# Editing a nanobody against a VapC ribonuclease

An exposed aspartate sits on one of the target's helices, with a hydrophobic patch right beside it. The target is a VapC toxin family PIN domain ribonuclease from Candidatus Aerophobetes, possibly one domain of the protein, and the binder is a 113-residue nanobody. All structures and outcomes here come from computation, not experiment.

Target: MIFIDANIVMYAVGRPHRYKEACARIIVDISEGKIPTVTDCEILQEILYRYWYIRELEKGLQVFEDFQNLVPKIFPIGREDLIESAQILRENFPVSPRDALHVAVMRNNGVNSILSTDTHFDLIPRIQRKDPLTMSDESV

Starting nanobody: QVQLQESGGGLVQAGGSLRLSCAASGNTRGFNSMGWYRQAPGKEREFVAAILFRILLVYADSVKGRFTISRDNAKNTVYLQMNSLKPEDTAVYYCASMGNGYWGQGTQVTVSS

Predicted starting complex, target first:
Amino acid sequence: MIFIDANIVMYAVGRPHRYKEACARIIVDISEGKIPTVTDCEILQEILYRYWYIRELEKGLQVFEDFQNLVPKIFPIGREDLIESAQILRENFPVSPRDALHVAVMRNNGVNSILSTDTHFDLIPRIQRKDPLTMSDESV
Amino acid sequence: QVQLQESGGGLVQAGGSLRLSCAASGNTRGFNSMGWYRQAPGKEREFVAAILFRILLVYADSVKGRFTISRDNAKNTVYLQMNSLKPEDTAVYYCASMGNGYWGQGTQVTVSS
Repeated sequence: MIFIDANIVMYAVGRPHRYKEACARIIVDISEGKIPTVTDCEILQEILYRYWYIRELEKGLQVFEDFQNLVPKIFPIGREDLIESAQILRENFPVSPRDALHVAVMRNNGVNSILSTDTHFDLIPRIQRKDPLTMSDESV
Repeated sequence: QVQLQESGGGLVQAGGSLRLSCAASGNTRGFNSMGWYRQAPGKEREFVAAILFRILLVYADSVKGRFTISRDNAKNTVYLQMNSLKPEDTAVYYCASMGNGYWGQGTQVTVSS
């Protein structure tokens, strides 16, 4: 099972970028059940916030509605996840509080791989980051 | 309940064109991502094209430059314009709501040489 980061969706729907086509293909593969994916409720909130912040709320609502249906399992965020995320931050890895929360959710649910363009996840012990550009070489 | 109905299939000579339509009816909230798949006899169903989140167009490599997906939001209808058709495009074409598990019943496209 692979945790999907918000940047996969954001690159797929965003401006031209070297990640755009790979991320778009990944979204199609997820919709077909070819990539067993999970995410968490904070990813959904992150999508809503980012589009609201750039004054594109209608686009954000469209992405939110479909993305939550595309991912078969979405973990709730509980107090235990927040406590674990605070501990991750105390360990001084160079991750944001939001990313520390995703790592905490992954740890608390036994998920060890994240599909993300953010190389800061490479610095976190026991987390394997899957890059969208090399995803097809690593599928099994 | 949501229903998807394909139309526009038929028989066409190689090099010809067809336009498929997929009309969505019922409660279509969350139908922002729609796509087309096809299945030839004895083969697995394969991806053809999609509009994701109403804004992102994705095509299979085998149809890029020949097929165009589009959407009429007022009619809740998705179109697949198929140009420069080849015998290899012969299949039943299915409309789908991406991730929701809704499928149409399919429309036959037959391309003769």

Numbering is sequential along each chain, with no antibody scheme. That aspartate is the target's D66, and the nanobody's CDR1 hydrogen bonds to it. CDR2 covers the patch, including the target's V13, I27, V63 and L70, while framework residues Y37 and F47 meet the target's E32 and V28. Each mutant is built from, and compared with, the best design so far.

## I55F/N100Q

I55 in CDR2 rests against the target's V13 and K59, and N100 in CDR3 hydrogen bonds to the target's N69. With I55F/N100Q, the nanobody is predicted to bind better, so both edits carry forward.

F55 keeps the old contacts and reaches the target's V63, while Q100 only grazes N69 and the binder's L56 loses the target's A24. The larger ring plausibly covers more hydrophobic surface, though the edits are not tested separately.

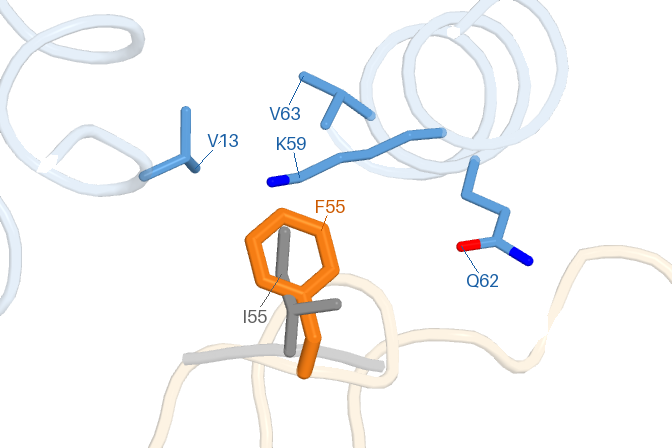
I55F near the target's V13, K59 and V63, with the old side chain gray, the new one orange and target residues blue. These views use one predicted model apiece and draw its polar contacts as dashes; the description keeps to bonds found in a majority of the models.

## L56K/V58A

In CDR2, L56 touches the target's A12 and V58 touches its V28. With these edits, predicted affinity falls sharply, and neither is kept.

The model cannot place this mutant reliably. A charge against a nonpolar surface could be responsible, as could the packing lost by trimming valine.

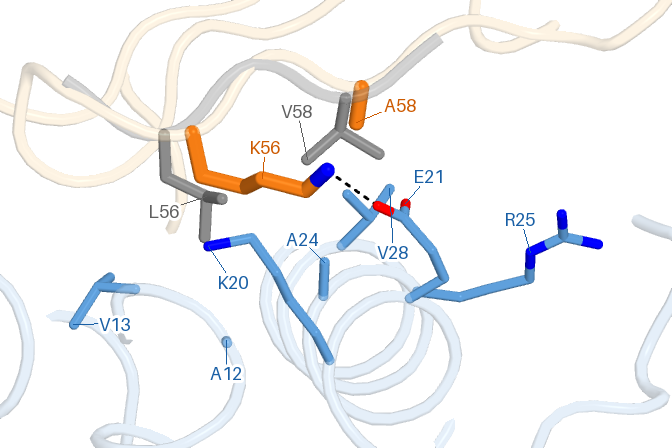
L56K/V58A near the target's A12, V13, A24 and V28.

## L56P/G99S

Here L56, the contact to the target's A12, changes along with CDR3's G99, which skims the target's S31, N69 and L70. Predicted affinity: much worse, so both edits are dropped.

No dependable pose emerges. Proline may distort CDR2, or serine may crowd a spot that suits glycine.

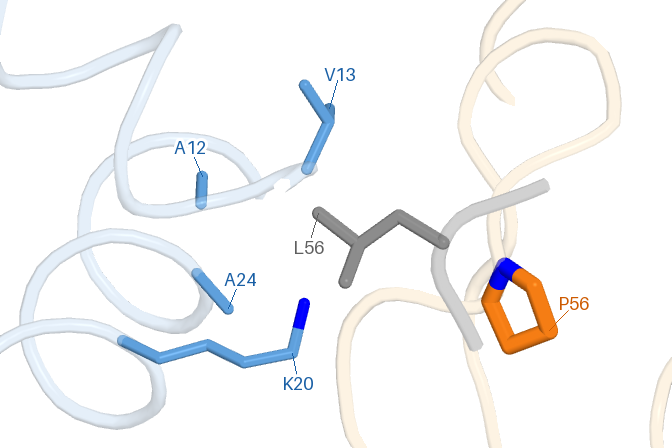
L56P beside the target's A12, V13, K20 and A24.

## L52R/V58A

L52 in CDR2 leans on the target's I27, and V58 on its V28. Given this pair, the nanobody is expected to bind far worse, and the best design so far stands.

The pose shifts. R52 touches V28 and forms a salt bridge with the target's E32, but leaves I27, while A58 has no consistent partner. The binder's N32 also loses the target's Q62 and E65. The salt bridge apparently cannot repay the disrupted fit.

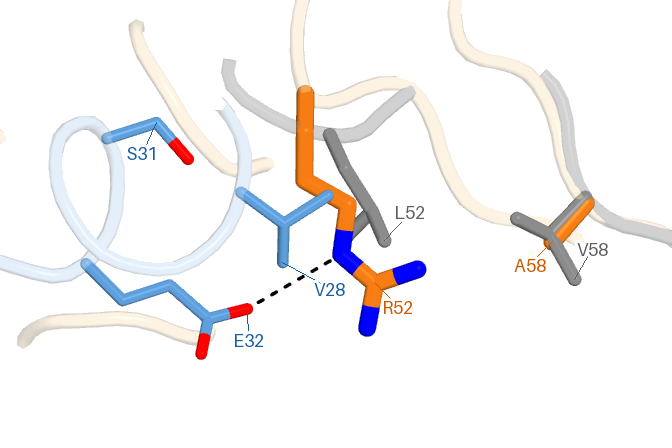
L52R/V58A near the target's V28, S31 and E32, with the old binder laid onto the new pose.

## G30K/G99E

G30 in CDR1 brushes the target's E65 and D66, and G99 lies lightly against its S31, N69 and L70. Expected affinity falls with these edits, so they are set aside.

K30 finds no lasting partner. E99 contacts N69 and L70 but brings a negative charge close to D66, and the binder's N32 loses Q62 and a backbone hydrogen bond to D66. Charge repulsion is a reasonable suspect.

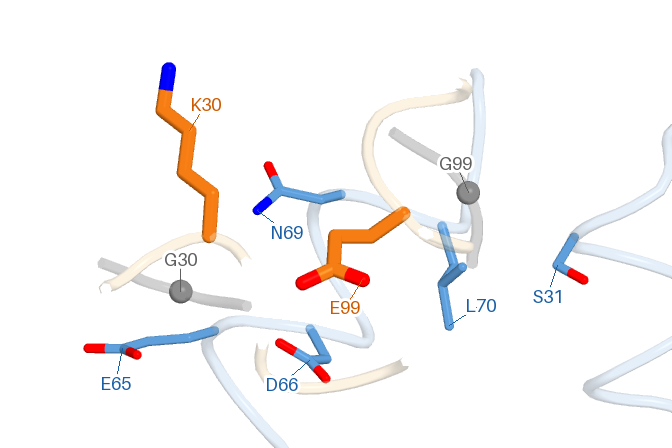
G30K/G99E near the target's E65, D66, N69 and L70.

## G30S/L52F

G30 sits at the fringe of the target's E65 and D66, while L52 contacts its I27. Predicted affinity: improved, making this the best design so far.

S30 hydrogen bonds to D66, and F52 spreads across the target's I27, V28, S31 and L70. The binder's L56 gains the target's V13, although N32 and F53 give up some contacts. The phenyl ring probably fills space that leucine leaves open, but either edit could contribute.

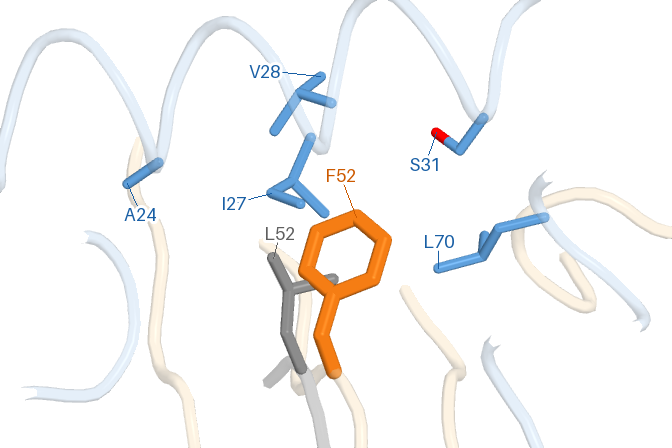
L52F among the target's I27, V28, S31 and L70.

## F52R/V58Y

F52 spans the target's I27, V28, S31 and L70, with V58 also touching V28. If the nanobody takes these edits, it is predicted to bind far worse, so neither stays.

There is no trustworthy pose to inspect. Arginine presumably suits the nonpolar patch poorly, and tyrosine may be too bulky at 58.

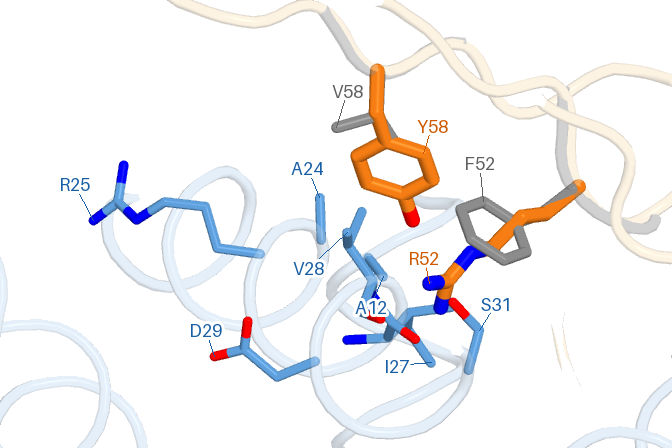
F52R/V58Y near the target's A24, I27, V28 and S31, with the mutant laid onto the earlier design's pose.

## S30P

The binder's S30 hydrogen bonds to the target's D66. With proline there, predicted affinity holds about steady, and serine is retained.

P30 makes no stable contact. Elsewhere, the binder's V58 gains the target's A24 and Q100 loses N69. The serine's hydrogen bond seems dispensable, which suggests that L52F matters more in the earlier G30S/L52F pair.

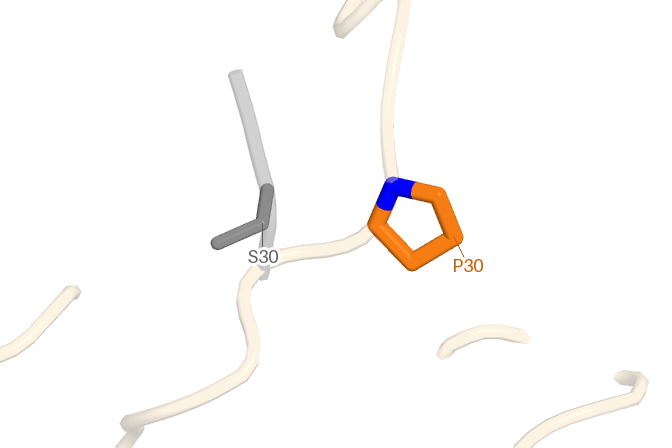
S30P, with the old binder laid onto the new pose and no target residue close enough to draw.

## F52H

This edit swaps only the ring lying on the target's I27, V28, S31 and L70. Predicted affinity: much worse, so F52 stays.

The model settles on no convincing pose. Histidine is aromatic but smaller and more polar, so a ring alone appears insufficient here.

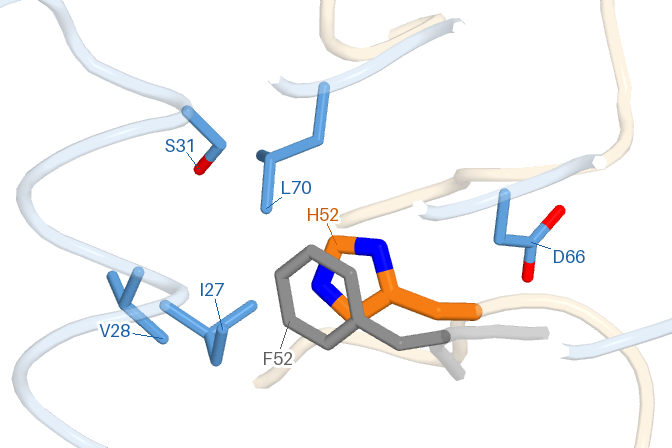
F52H beside the target's I27, V28, S31 and L70.

## N32S/F53Y

N32 in CDR1 hydrogen bonds to the target's E65 and touches D66. F53 in CDR2 sits among the target's V13, V63, D66 and L70. With both replaced, the nanobody is expected to bind far worse, and the pair is discarded.

S32 hydrogen bonds to D66 instead of E65. Y53 loses L70, as does the binder's F52, and S30 and S33 each lose a hydrogen bond to D66. The added hydroxyl may fit the patch badly, though N32S could share the blame.

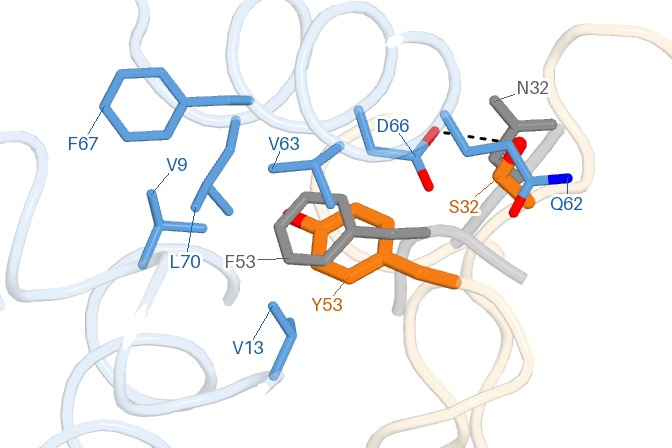
N32S/F53Y near the target's V13, V63, D66 and L70.

## F52P/L56D

F52 covers the area around the target's I27 and V28, and L56 now touches its A12 and V13. These edits send computed affinity down steeply and are not kept.

The binding pose is unresolved. Proline removes the large ring and constrains the backbone, while aspartate puts a charge against nonpolar residues. Either could be enough.

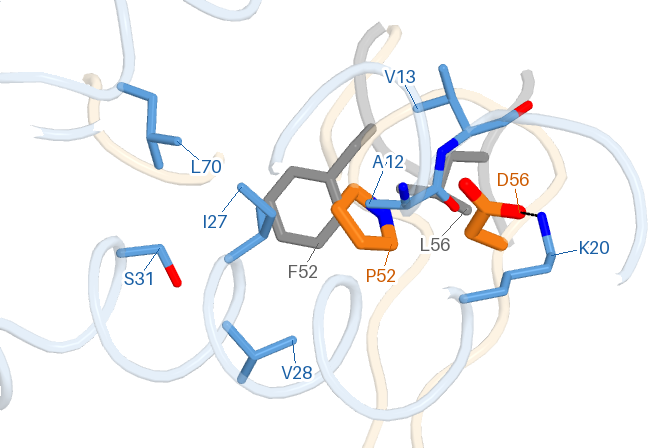
F52P/L56D near the target's A12, V13, I27 and V28.

## F52N

Asparagine replaces the phenylalanine that contacts the target's I27, V28, S31 and L70. Expected affinity: far lower, leaving the best design so far unchanged.

No credible pose is found. As with histidine, a smaller polar side chain probably cannot replace the hydrophobic packing.

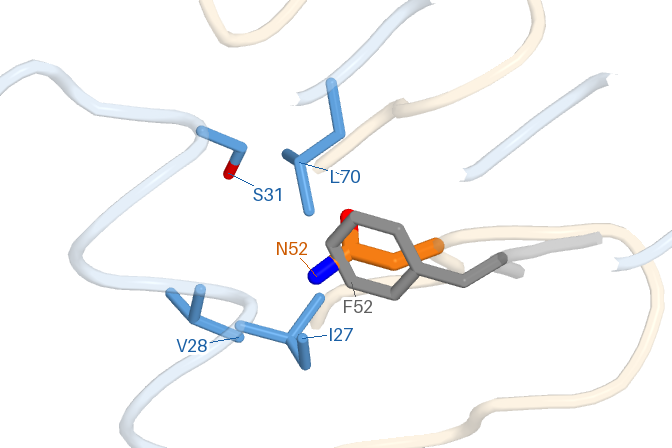
F52N beside the target's I27, V28, S31 and L70.

## F52Y/F53V

F52 and F53 share the target's L70, with F52 extending toward its I27 and F53 toward its V13 and V63. Given these edits, the nanobody is predicted to bind much worse, so both phenylalanines remain.

Y52 hydrogen bonds to the target's E32 but leaves I27 and L70, and V53 touches only D66. The binder's R54 gains salt bridges to the target's E65 and D66, while CDR1 loses hydrogen bonds to them. The new polar contacts seem a poor trade for the uncovered patch.

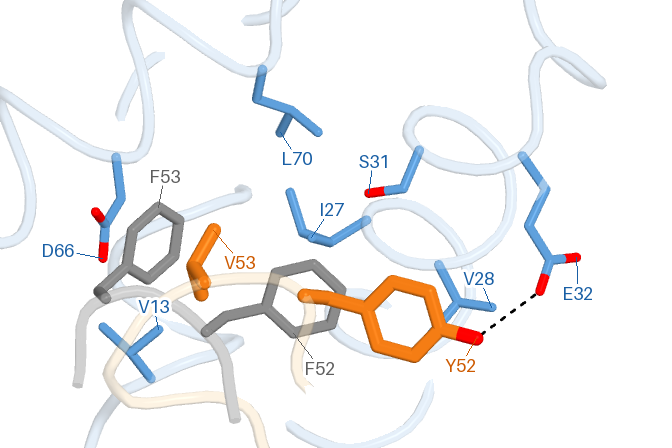
F52Y/F53V near the target's V13, I27, E32, D66 and L70.

## S33N

S33 in CDR1 hydrogen bonds to the target's D66 through both backbone and side chain. With this single edit, predicted affinity rises, and N33 carries forward.

N33 hydrogen bonds to the backbone of D66 and touches the target's L70. The binder's F53 gains the target's F67, and R54 forms salt bridges with E65 and D66, although S30 and N32 each lose a hydrogen bond. The longer side chain seems to rearrange the polar contacts while preserving the hydrophobic packing.

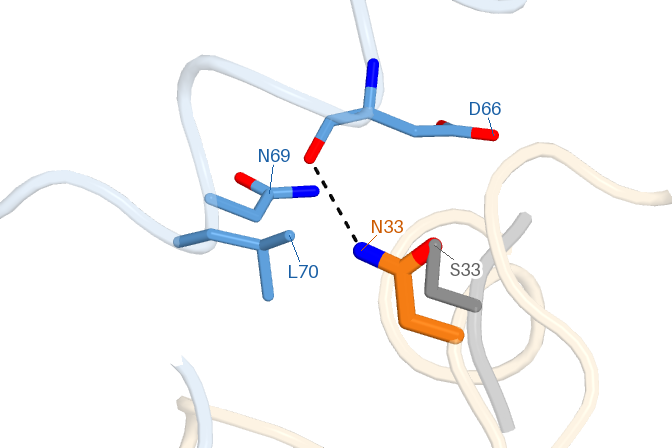
S33N beside the target's D66, N69 and L70.

## F53D/F55Y

F53 nestles among the target's V9, V13, I27, V63, D66, F67 and L70, and F55 lies against its V13, K59 and V63. Predicted affinity with these edits: far worse, so neither is adopted.

The model offers no reliable complex. Burying an aspartate next to D66 is the likelier problem, but F55Y is never tested alone.

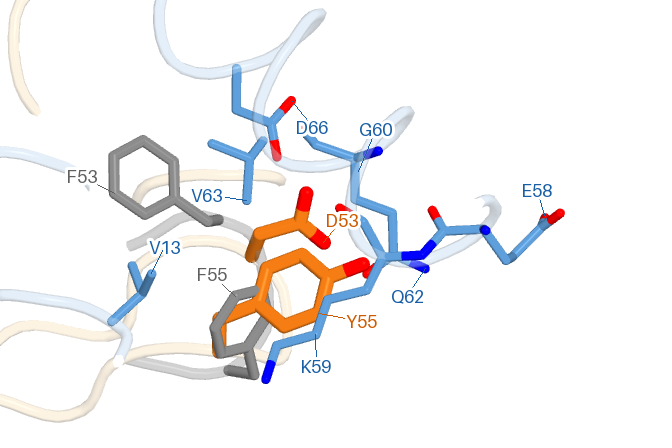
F53D/F55Y near the target's V13, K59, V63 and D66, with the mutant laid onto the earlier design's pose.

## The resulting design

The best design overall carries G30S/S33N/L52F/I55F/N100Q. It is predicted to bind far better than the starting nanobody, with a confidently modelled interface.

Final nanobody: QVQLQESGGGLVQAGGSLRLSCAASGNTRSFNNMGWYRQAPGKEREFVAAIFFRFLLVYADSVKGRFTISRDNAKNTVYLQMNSLKPEDTAVYYCASMGQGYWGQGTQVTVSS

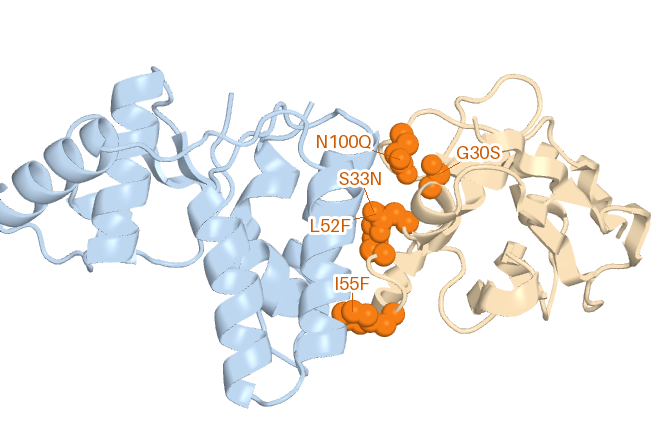
The whole final complex, with the target pale blue, the binder pale orange and side chains that differ from the start as orange spheres.

## What this target wants

The predictions favor a hydrophobic CDR2, with phenylalanines at 52, 53 and 55 covering the target's V13, I27, V28, V63 and L70. The evidence is firmest at 52, where polar replacements fail on their own. L56 and V58 extend that surface and look worth keeping, though they are only changed in pairs of edits.

Around the target's E65 and D66, the predictions favor the binder's N32 and N33 for hydrogen bonds and R54 for salt bridges. Position 30 tolerates serine or proline. Framework Y37 and F47, never edited, hold the target's E32 and V28, and a small G99 allows a backbone hydrogen bond to its S31.

The modelled outcomes argue against charges or prolines on CDR2's hydrophobic face, acidic side chains near the target's D66, and giving up nonpolar packing to gain a polar contact.